# Substitutions in a minibinder against Bacillus IbpA

The target is the HSP20 family molecular chaperone IbpA from Bacillus.

Target sequence: MVHGKKEQLLKVDDIERWLENYFLDPLTSYLDEAAFRIDLFETAEEYIIEALLPAYRLQDIEIILETNNISIRVSKGSSEHNRKQRNIPFPFPVIEHEVTAAFHDEVLEVFIAKNKLCAGIIRKVLIVQ

Starting binder sequence: MRSEIEREFRAAFRQIKDLLRSQREEMERDGPDEDLEELVRALEELREAAKEFGFEFRLDSHIREIIRRVRRR

All structures and binding effects here come from computation, not measurement.

## Helix 1 and the strand pairing

Against the starting sequence, p.Arg14Glu with p.Glu56Asn is predicted to leave a far poorer binder. In the parent, helix 1 residue Arg14 forms a salt bridge with target Glu50 and rests on Val107, while binder Glu56 pairs its backbone with target Glu42. The variant has no reliable modelled placement. Repulsion from Glu50 is a plausible cause, though the substitutions are not separated.

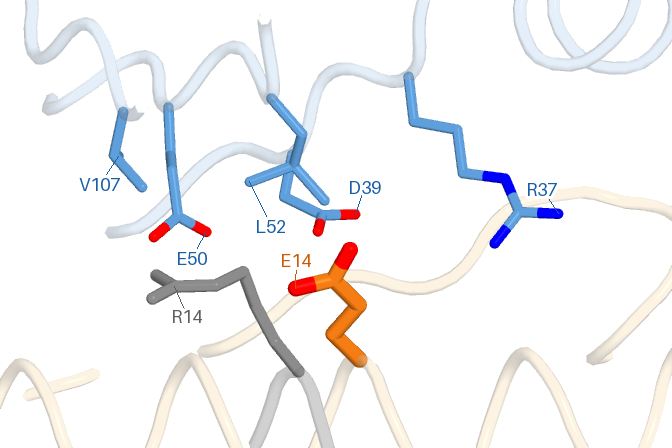
The site of p.Arg14Glu near target Arg37, Glu50 and Val107, with the old side chain gray, the new one orange and target residues blue. Dashes in these pictures mark polar contacts in a single prediction; the discussion ignores those that don't recur across predictions.

The p.Glu56Gln variant is predicted to bind about as well as the parent sequence. The backbone hydrogen bond to target Glu42 survives, as expected of a bond that needs no side-chain charge. Binder Arg21 gains a salt bridge with target Glu33, but the substitution is not kept.

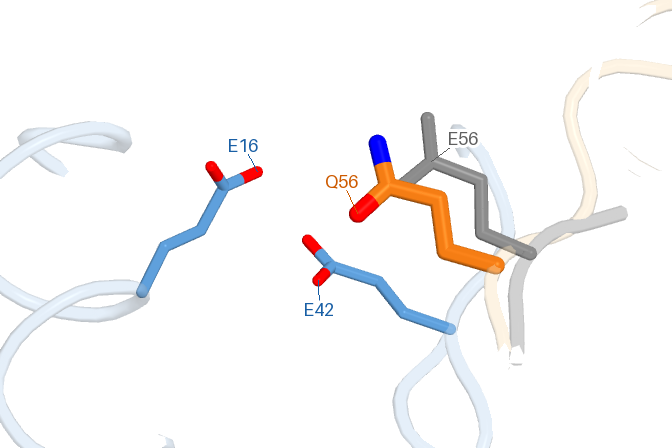
The p.Glu56Gln site with target Glu16 and Glu42.

For p.Asp18Thr, the binding prediction is a gain. This helix 1 position trades a salt bridge with target Arg37 for a hydrogen bond, and binder Arg14 gains a hydrogen bond involving the backbone at the same target residue. A small, neutral hydroxyl may let the helix settle better against this loop. The variant becomes the parent sequence.

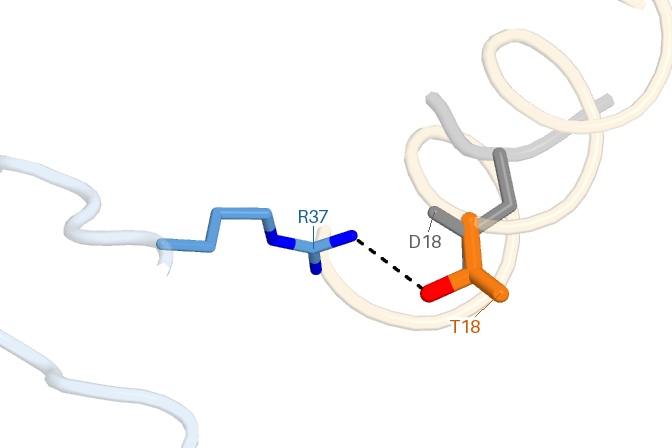
The p.Asp18Thr site with target Arg37.

## The N terminus and the patch around target Phe41

With p.Arg2Ile and p.Arg21Ser, the binder is expected to bind about as tightly. Binder Arg2 gives up its salt bridge with target Glu46 and its contacts with Thr100 and Phe111. Position 21 loses target Glu33 but also escapes the like charge of Arg37. These contacts seem dispensable, or their effects cancel, and the parent stays.

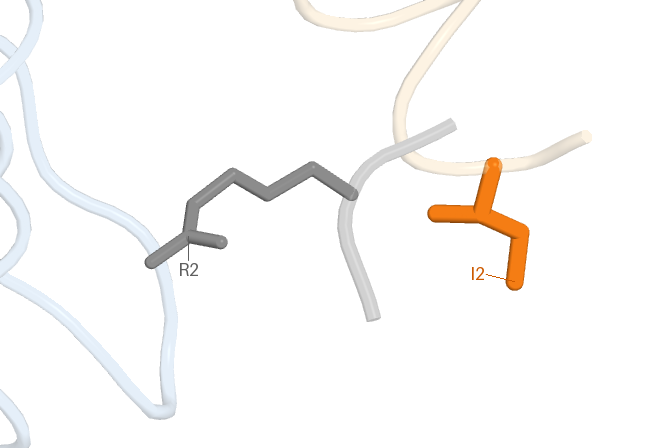
The p.Arg2Ile site, with the old binder laid onto the new pose and no target residue near enough to draw.

The variant carrying p.Arg7Asn and p.Phe57Ile has higher predicted affinity than the parent. Binder Asn7 drops the salt bridge with target Glu109, while Ile57 lies against target Phe41 as phenylalanine did. Binder Glu56 now packs against target Glu42, and binder Arg10 leaves target Ile48. Isoleucine favors strands and may steady this one, but neither substitution can be credited alone. Both are carried forward.

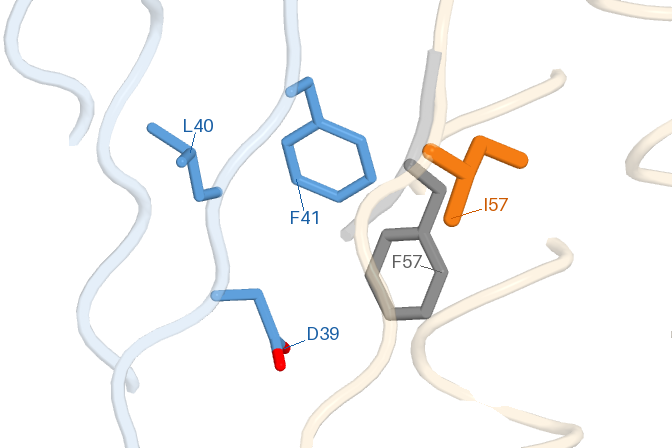
The p.Phe57Ile site with target Asp39, Leu40 and Phe41.

## The acidic patches and the start of helix 3

Against the parent sequence, p.Arg14Gly, p.Lys17Tyr and p.Glu56Val together are predicted to leave a much poorer binder. No dependable complex emerges. The parent's Arg14 reaches target Glu50, Leu52 and Val107, its Lys17 bridges to target Asp32 and Asp39, and its Glu56 pairs with target Glu42. Removing both positive charges probably costs attraction, and glycine may also weaken the helix.

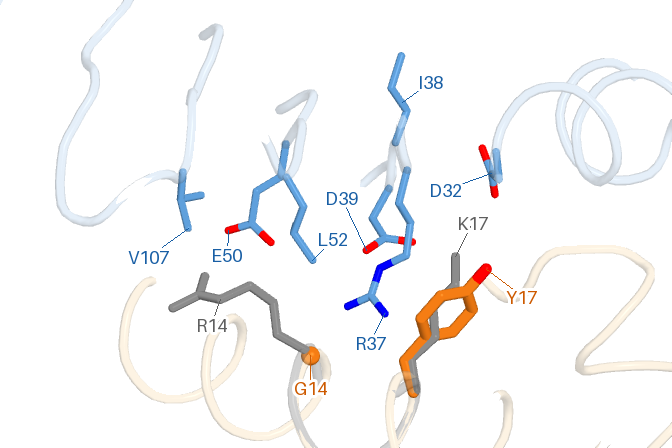
The p.Lys17Tyr and p.Arg14Gly sites, laid onto the earlier pose, with target Asp32, Arg37, Asp39 and Glu50.

The p.Ser61Thr variant is modelled to bind about as well as the parent. In helix 3, serine bonds to target Ser29 and the Phe23 backbone and touches Leu24. Threonine instead bonds to the Leu24 backbone and packs against Pro26. The exchange appears even and is not kept.

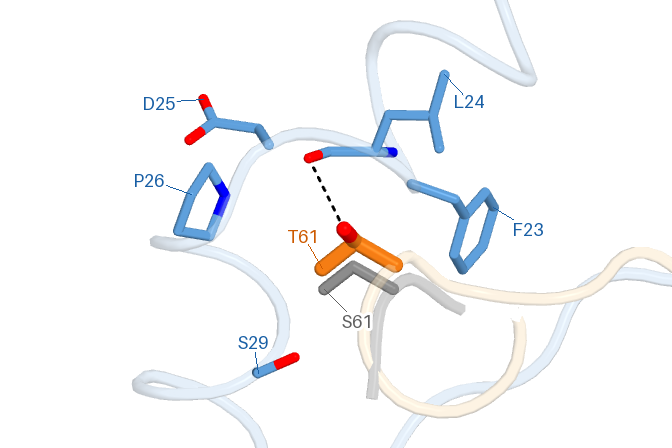
The p.Ser61Thr site with target Phe23, Leu24, Pro26 and Ser29.

For p.Lys17Tyr, p.Phe55Val and p.Ile57Tyr together, the binding prediction is a large loss. Binder Tyr17 still touches target Arg37 but cannot replace the salt bridges to Asp32 and Asp39. Binder Val55 only grazes target Phe41, while Tyr57 spreads across Phe41 and Asp39. Lost charge pairing and thinner hydrophobic cover could both contribute.

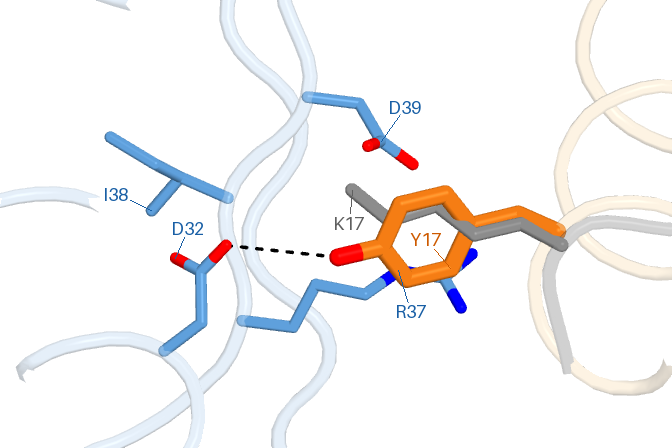
The p.Lys17Tyr site with target Asp32, Arg37 and Asp39.

With p.Ala12Ile, p.Phe55Leu and p.Ile57Phe, the binder is expected to bind about as tightly. Binder position 12 has no lasting target contact either way. Leu55 loses target Thr43, but it and Phe57 both cover target Phe41, which seems to accept aliphatic or aromatic partners. The parent is retained.

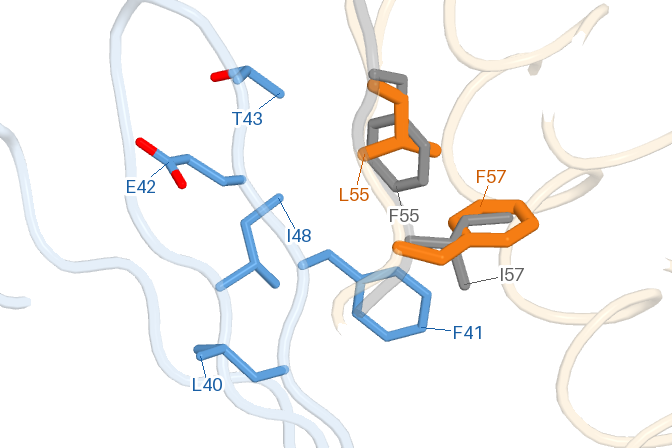
The p.Phe55Leu and p.Ile57Phe sites with target Phe41, Thr43 and Ile48.

The variant combining p.Arg21Leu, p.Phe55Leu and p.Ser61Gln has higher predicted affinity and becomes the parent sequence. Binder Leu21 gives up the salt bridge with target Glu33 but removes a positive charge beside Arg37. Leu55 keeps target Phe41, and Gln61 keeps Phe23 and Leu24 while losing Ser29. Binder Arg10 regains target Ile48, and binder Lys17 loses target Asp32. Relief of repulsion may help, although the earlier variant containing p.Arg21Ser showed no gain, so the cause is unresolved.

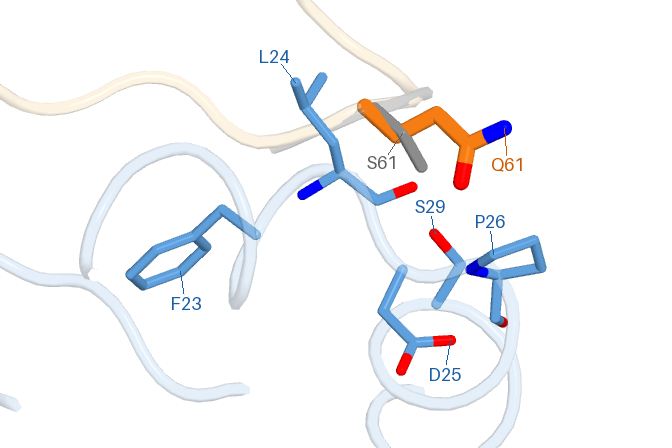
The p.Ser61Gln site with target Phe23, Leu24 and Ser29.

## Strand 1 and its adjoining loop

Against the parent sequence, p.Arg58Glu is predicted to leave binding essentially unchanged. Salt bridges with target Glu16 and Glu42 vanish, and the new glutamate sits near the like charge of Glu42. Packing and backbone bonding with target Leu40 persist, suggesting that these matter more than charge. Arg58 stays.

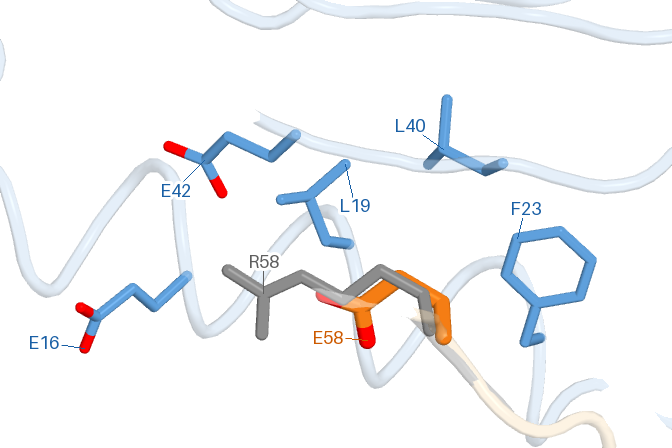
The p.Arg58Glu site with target Glu16, Leu40 and Glu42.

The variant with p.Phe13Tyr, p.Arg58Ile and p.Arg68Glu is predicted to bind about as well. Binder Tyr13 preserves the ring's packing against target Asp39 and Phe41. Ile58 loses the salt bridges, keeps target Leu40 and adds contact with Glu20. Binder position 68 has no stable target contact before or after. None is adopted.

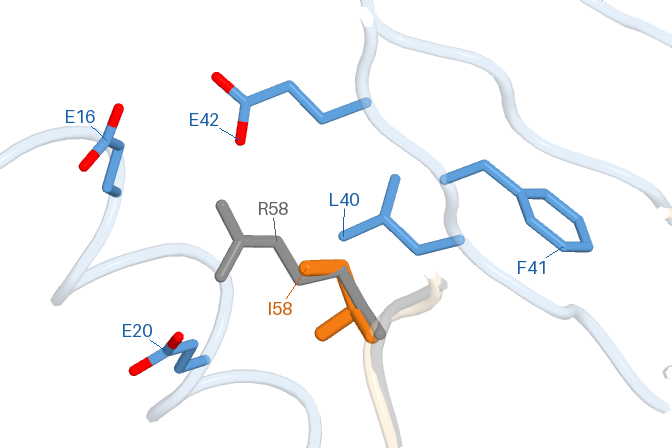
The p.Arg58Ile site with target Glu16, Glu20, Leu40 and Glu42.

For p.Leu59Ile, the binding prediction is no real change. Both side chains only brush target Phe23 from this binder loop, so altered branching probably has little to act on. Leu59 stays.

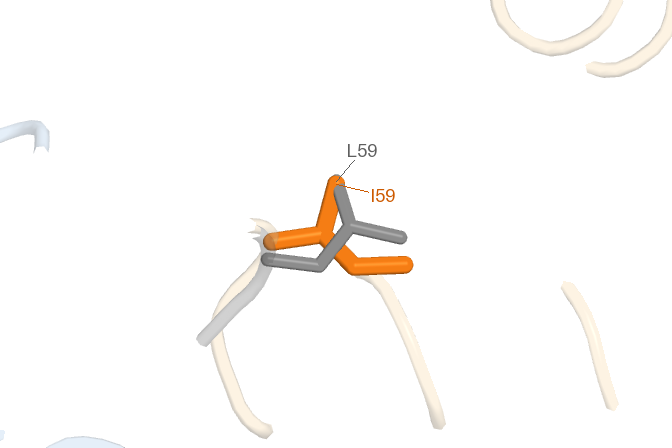
The p.Leu59Ile site, with no target residue near enough to draw.

## The face of helix 1 and the strand's flanks

With p.Arg10Phe, p.Phe13Ile and p.Lys17Glu, the binder is expected to bind far less tightly. Its position on the target becomes uncertain. The parent's Arg10 lies across target Phe41 and Ile48 and bridges to Glu50 and Glu109, its Phe13 covers target Asp39 and Phe41, and its Lys17 pairs with Asp39. The variant removes a ring and makes the helix more negative opposite acidic residues, and either could be costly.

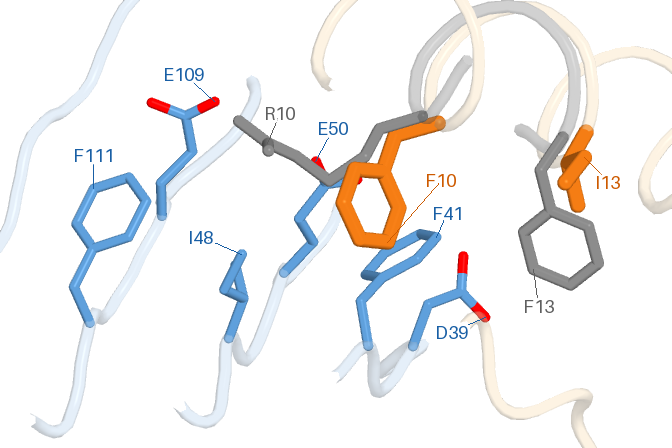
The p.Arg10Phe and p.Phe13Ile sites, laid onto the earlier pose, with target Asp39, Phe41, Glu50 and Glu109.

The variant pairing p.Phe13Tyr with p.Arg58Ile has a predicted affinity similar to the parent's. Binder Tyr13 again covers target Asp39 and Phe41, and Ile58 holds target Leu40 and touches Glu20. The matching outcome suggests that p.Arg68Glu contributed little earlier. The parent stays.

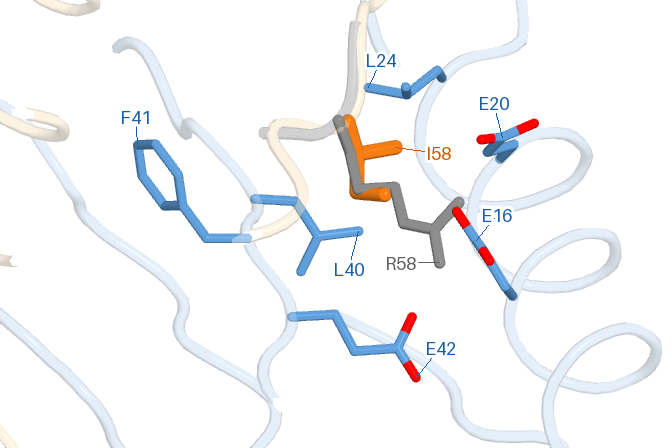
The p.Arg58Ile site with target Glu16, Glu20, Leu40 and Glu42.

Against the parent sequence, p.Arg10Tyr with p.Asp60Asn is predicted to leave a far poorer binder. No trustworthy binding arrangement results. The parent's Asp60 touches target Phe23 near the like charge of Asp32, so neutralizing it looks mild, though it could affect the loop. Losing Arg10 is the likelier cause, since tyrosine, like phenylalanine, cannot form its salt bridges with target Glu50 and Glu109.

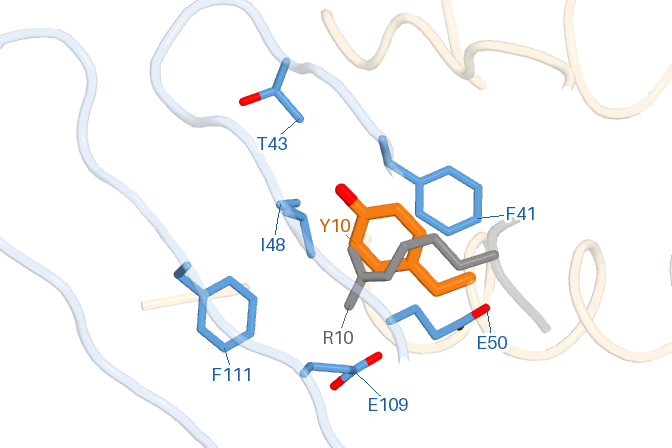
The p.Arg10Tyr site with target Phe41, Ile48, Glu50 and Glu109.

The variant with p.Thr18Tyr, p.Gly54Lys and p.Ile57Val is predicted to bind much worse. Binder Tyr18 loses the hydrogen bond to target Arg37. Lys54, like glycine, only skims target Glu42 to Ala44, and Val57 still meets Phe41. Packing also disappears between binder Phe13 and target Asp39, binder Glu56 and target Glu42, and binder Asp60 and target Phe23. Replacing glycine may strain the loop, but no single cause is isolated.

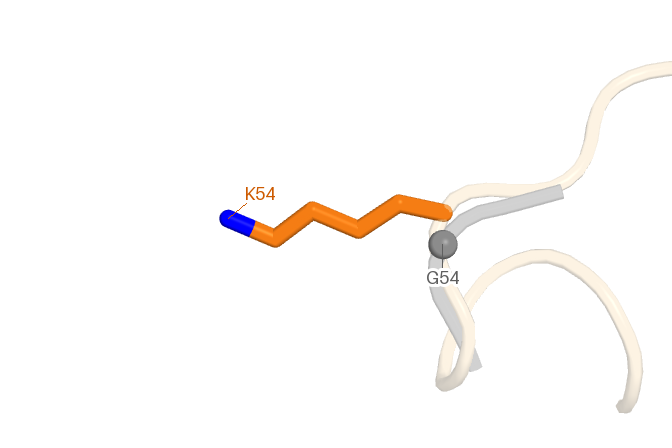
The p.Gly54Lys site, with no target residue near enough to draw.

For p.Glu56Gln on the current parent, the binding prediction is no appreciable change. Glutamine preserves both the backbone bond and the packing with target Glu42, again suggesting that charge matters little here. Glu56 stays.

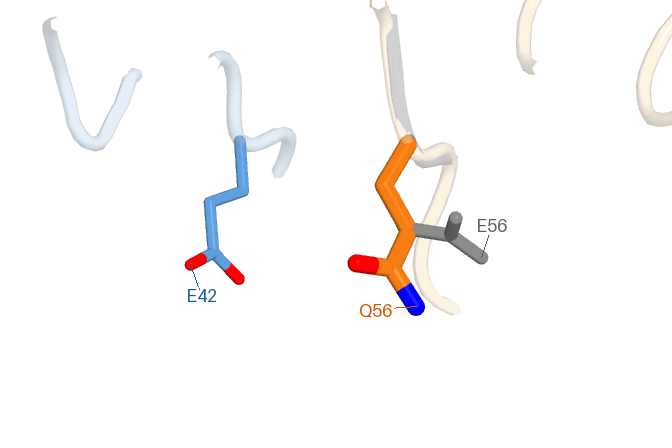
The p.Glu56Gln site with target Glu42.

## What the target favors

The best design carries p.Arg7Asn, p.Asp18Thr, p.Arg21Leu, p.Phe55Leu, p.Phe57Ile and p.Ser61Gln. It is predicted to bind far better than the starting binder, with a confidently modelled interface.

Final binder sequence: MRSEIENEFRAAFRQIKTLLLSQREEMERDGPDEDLEELVRALEELREAAKEFGLEIRLDQHIREIIRRVRRR

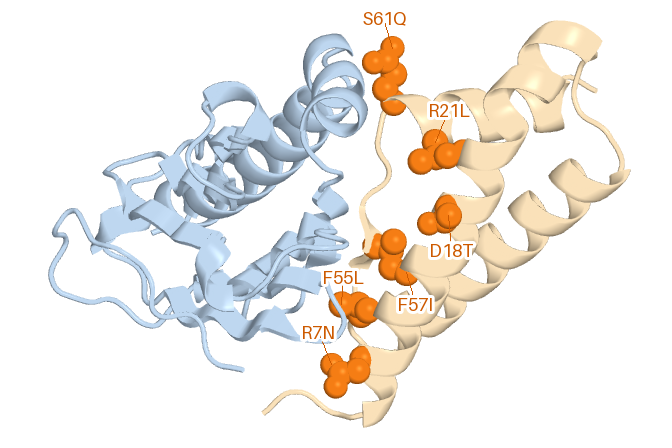
The whole final complex, with the target pale blue, the binder pale orange and side chains that differ from the start as orange spheres.

The predictions favor a helix that brings positive charge to the target's acidic strands: binder Arg10 to Glu50 and Glu109, Arg14 to Glu50, and Lys17 to Asp39. Every variant replacing one of these fares far worse, although each also carries other substitutions. Beside target Arg37, threonine is preferred to aspartate at binder position 18, the only gain traced to a single substitution.

Target Phe41 is best served by hydrophobic cover: an aromatic ring at binder position 13, leucine or phenylalanine at 55, and isoleucine or phenylalanine at 57. Binder positions 56 and 58 pair through their backbones with target Glu42 and Leu40 and tolerate changes of charge. Position 61 accepts serine, threonine or glutamine beside target Phe23 and Leu24, and the salt bridges from binder positions 2, 7 and 21 appear expendable.

The predictions argue against stripping or reversing the charges at binder positions 10, 14 and 17. More tentatively, they disfavor tyrosine at 18 or 57, valine at 55 or 57, and replacing Gly54, all seen only in combinations predicted to bind far worse.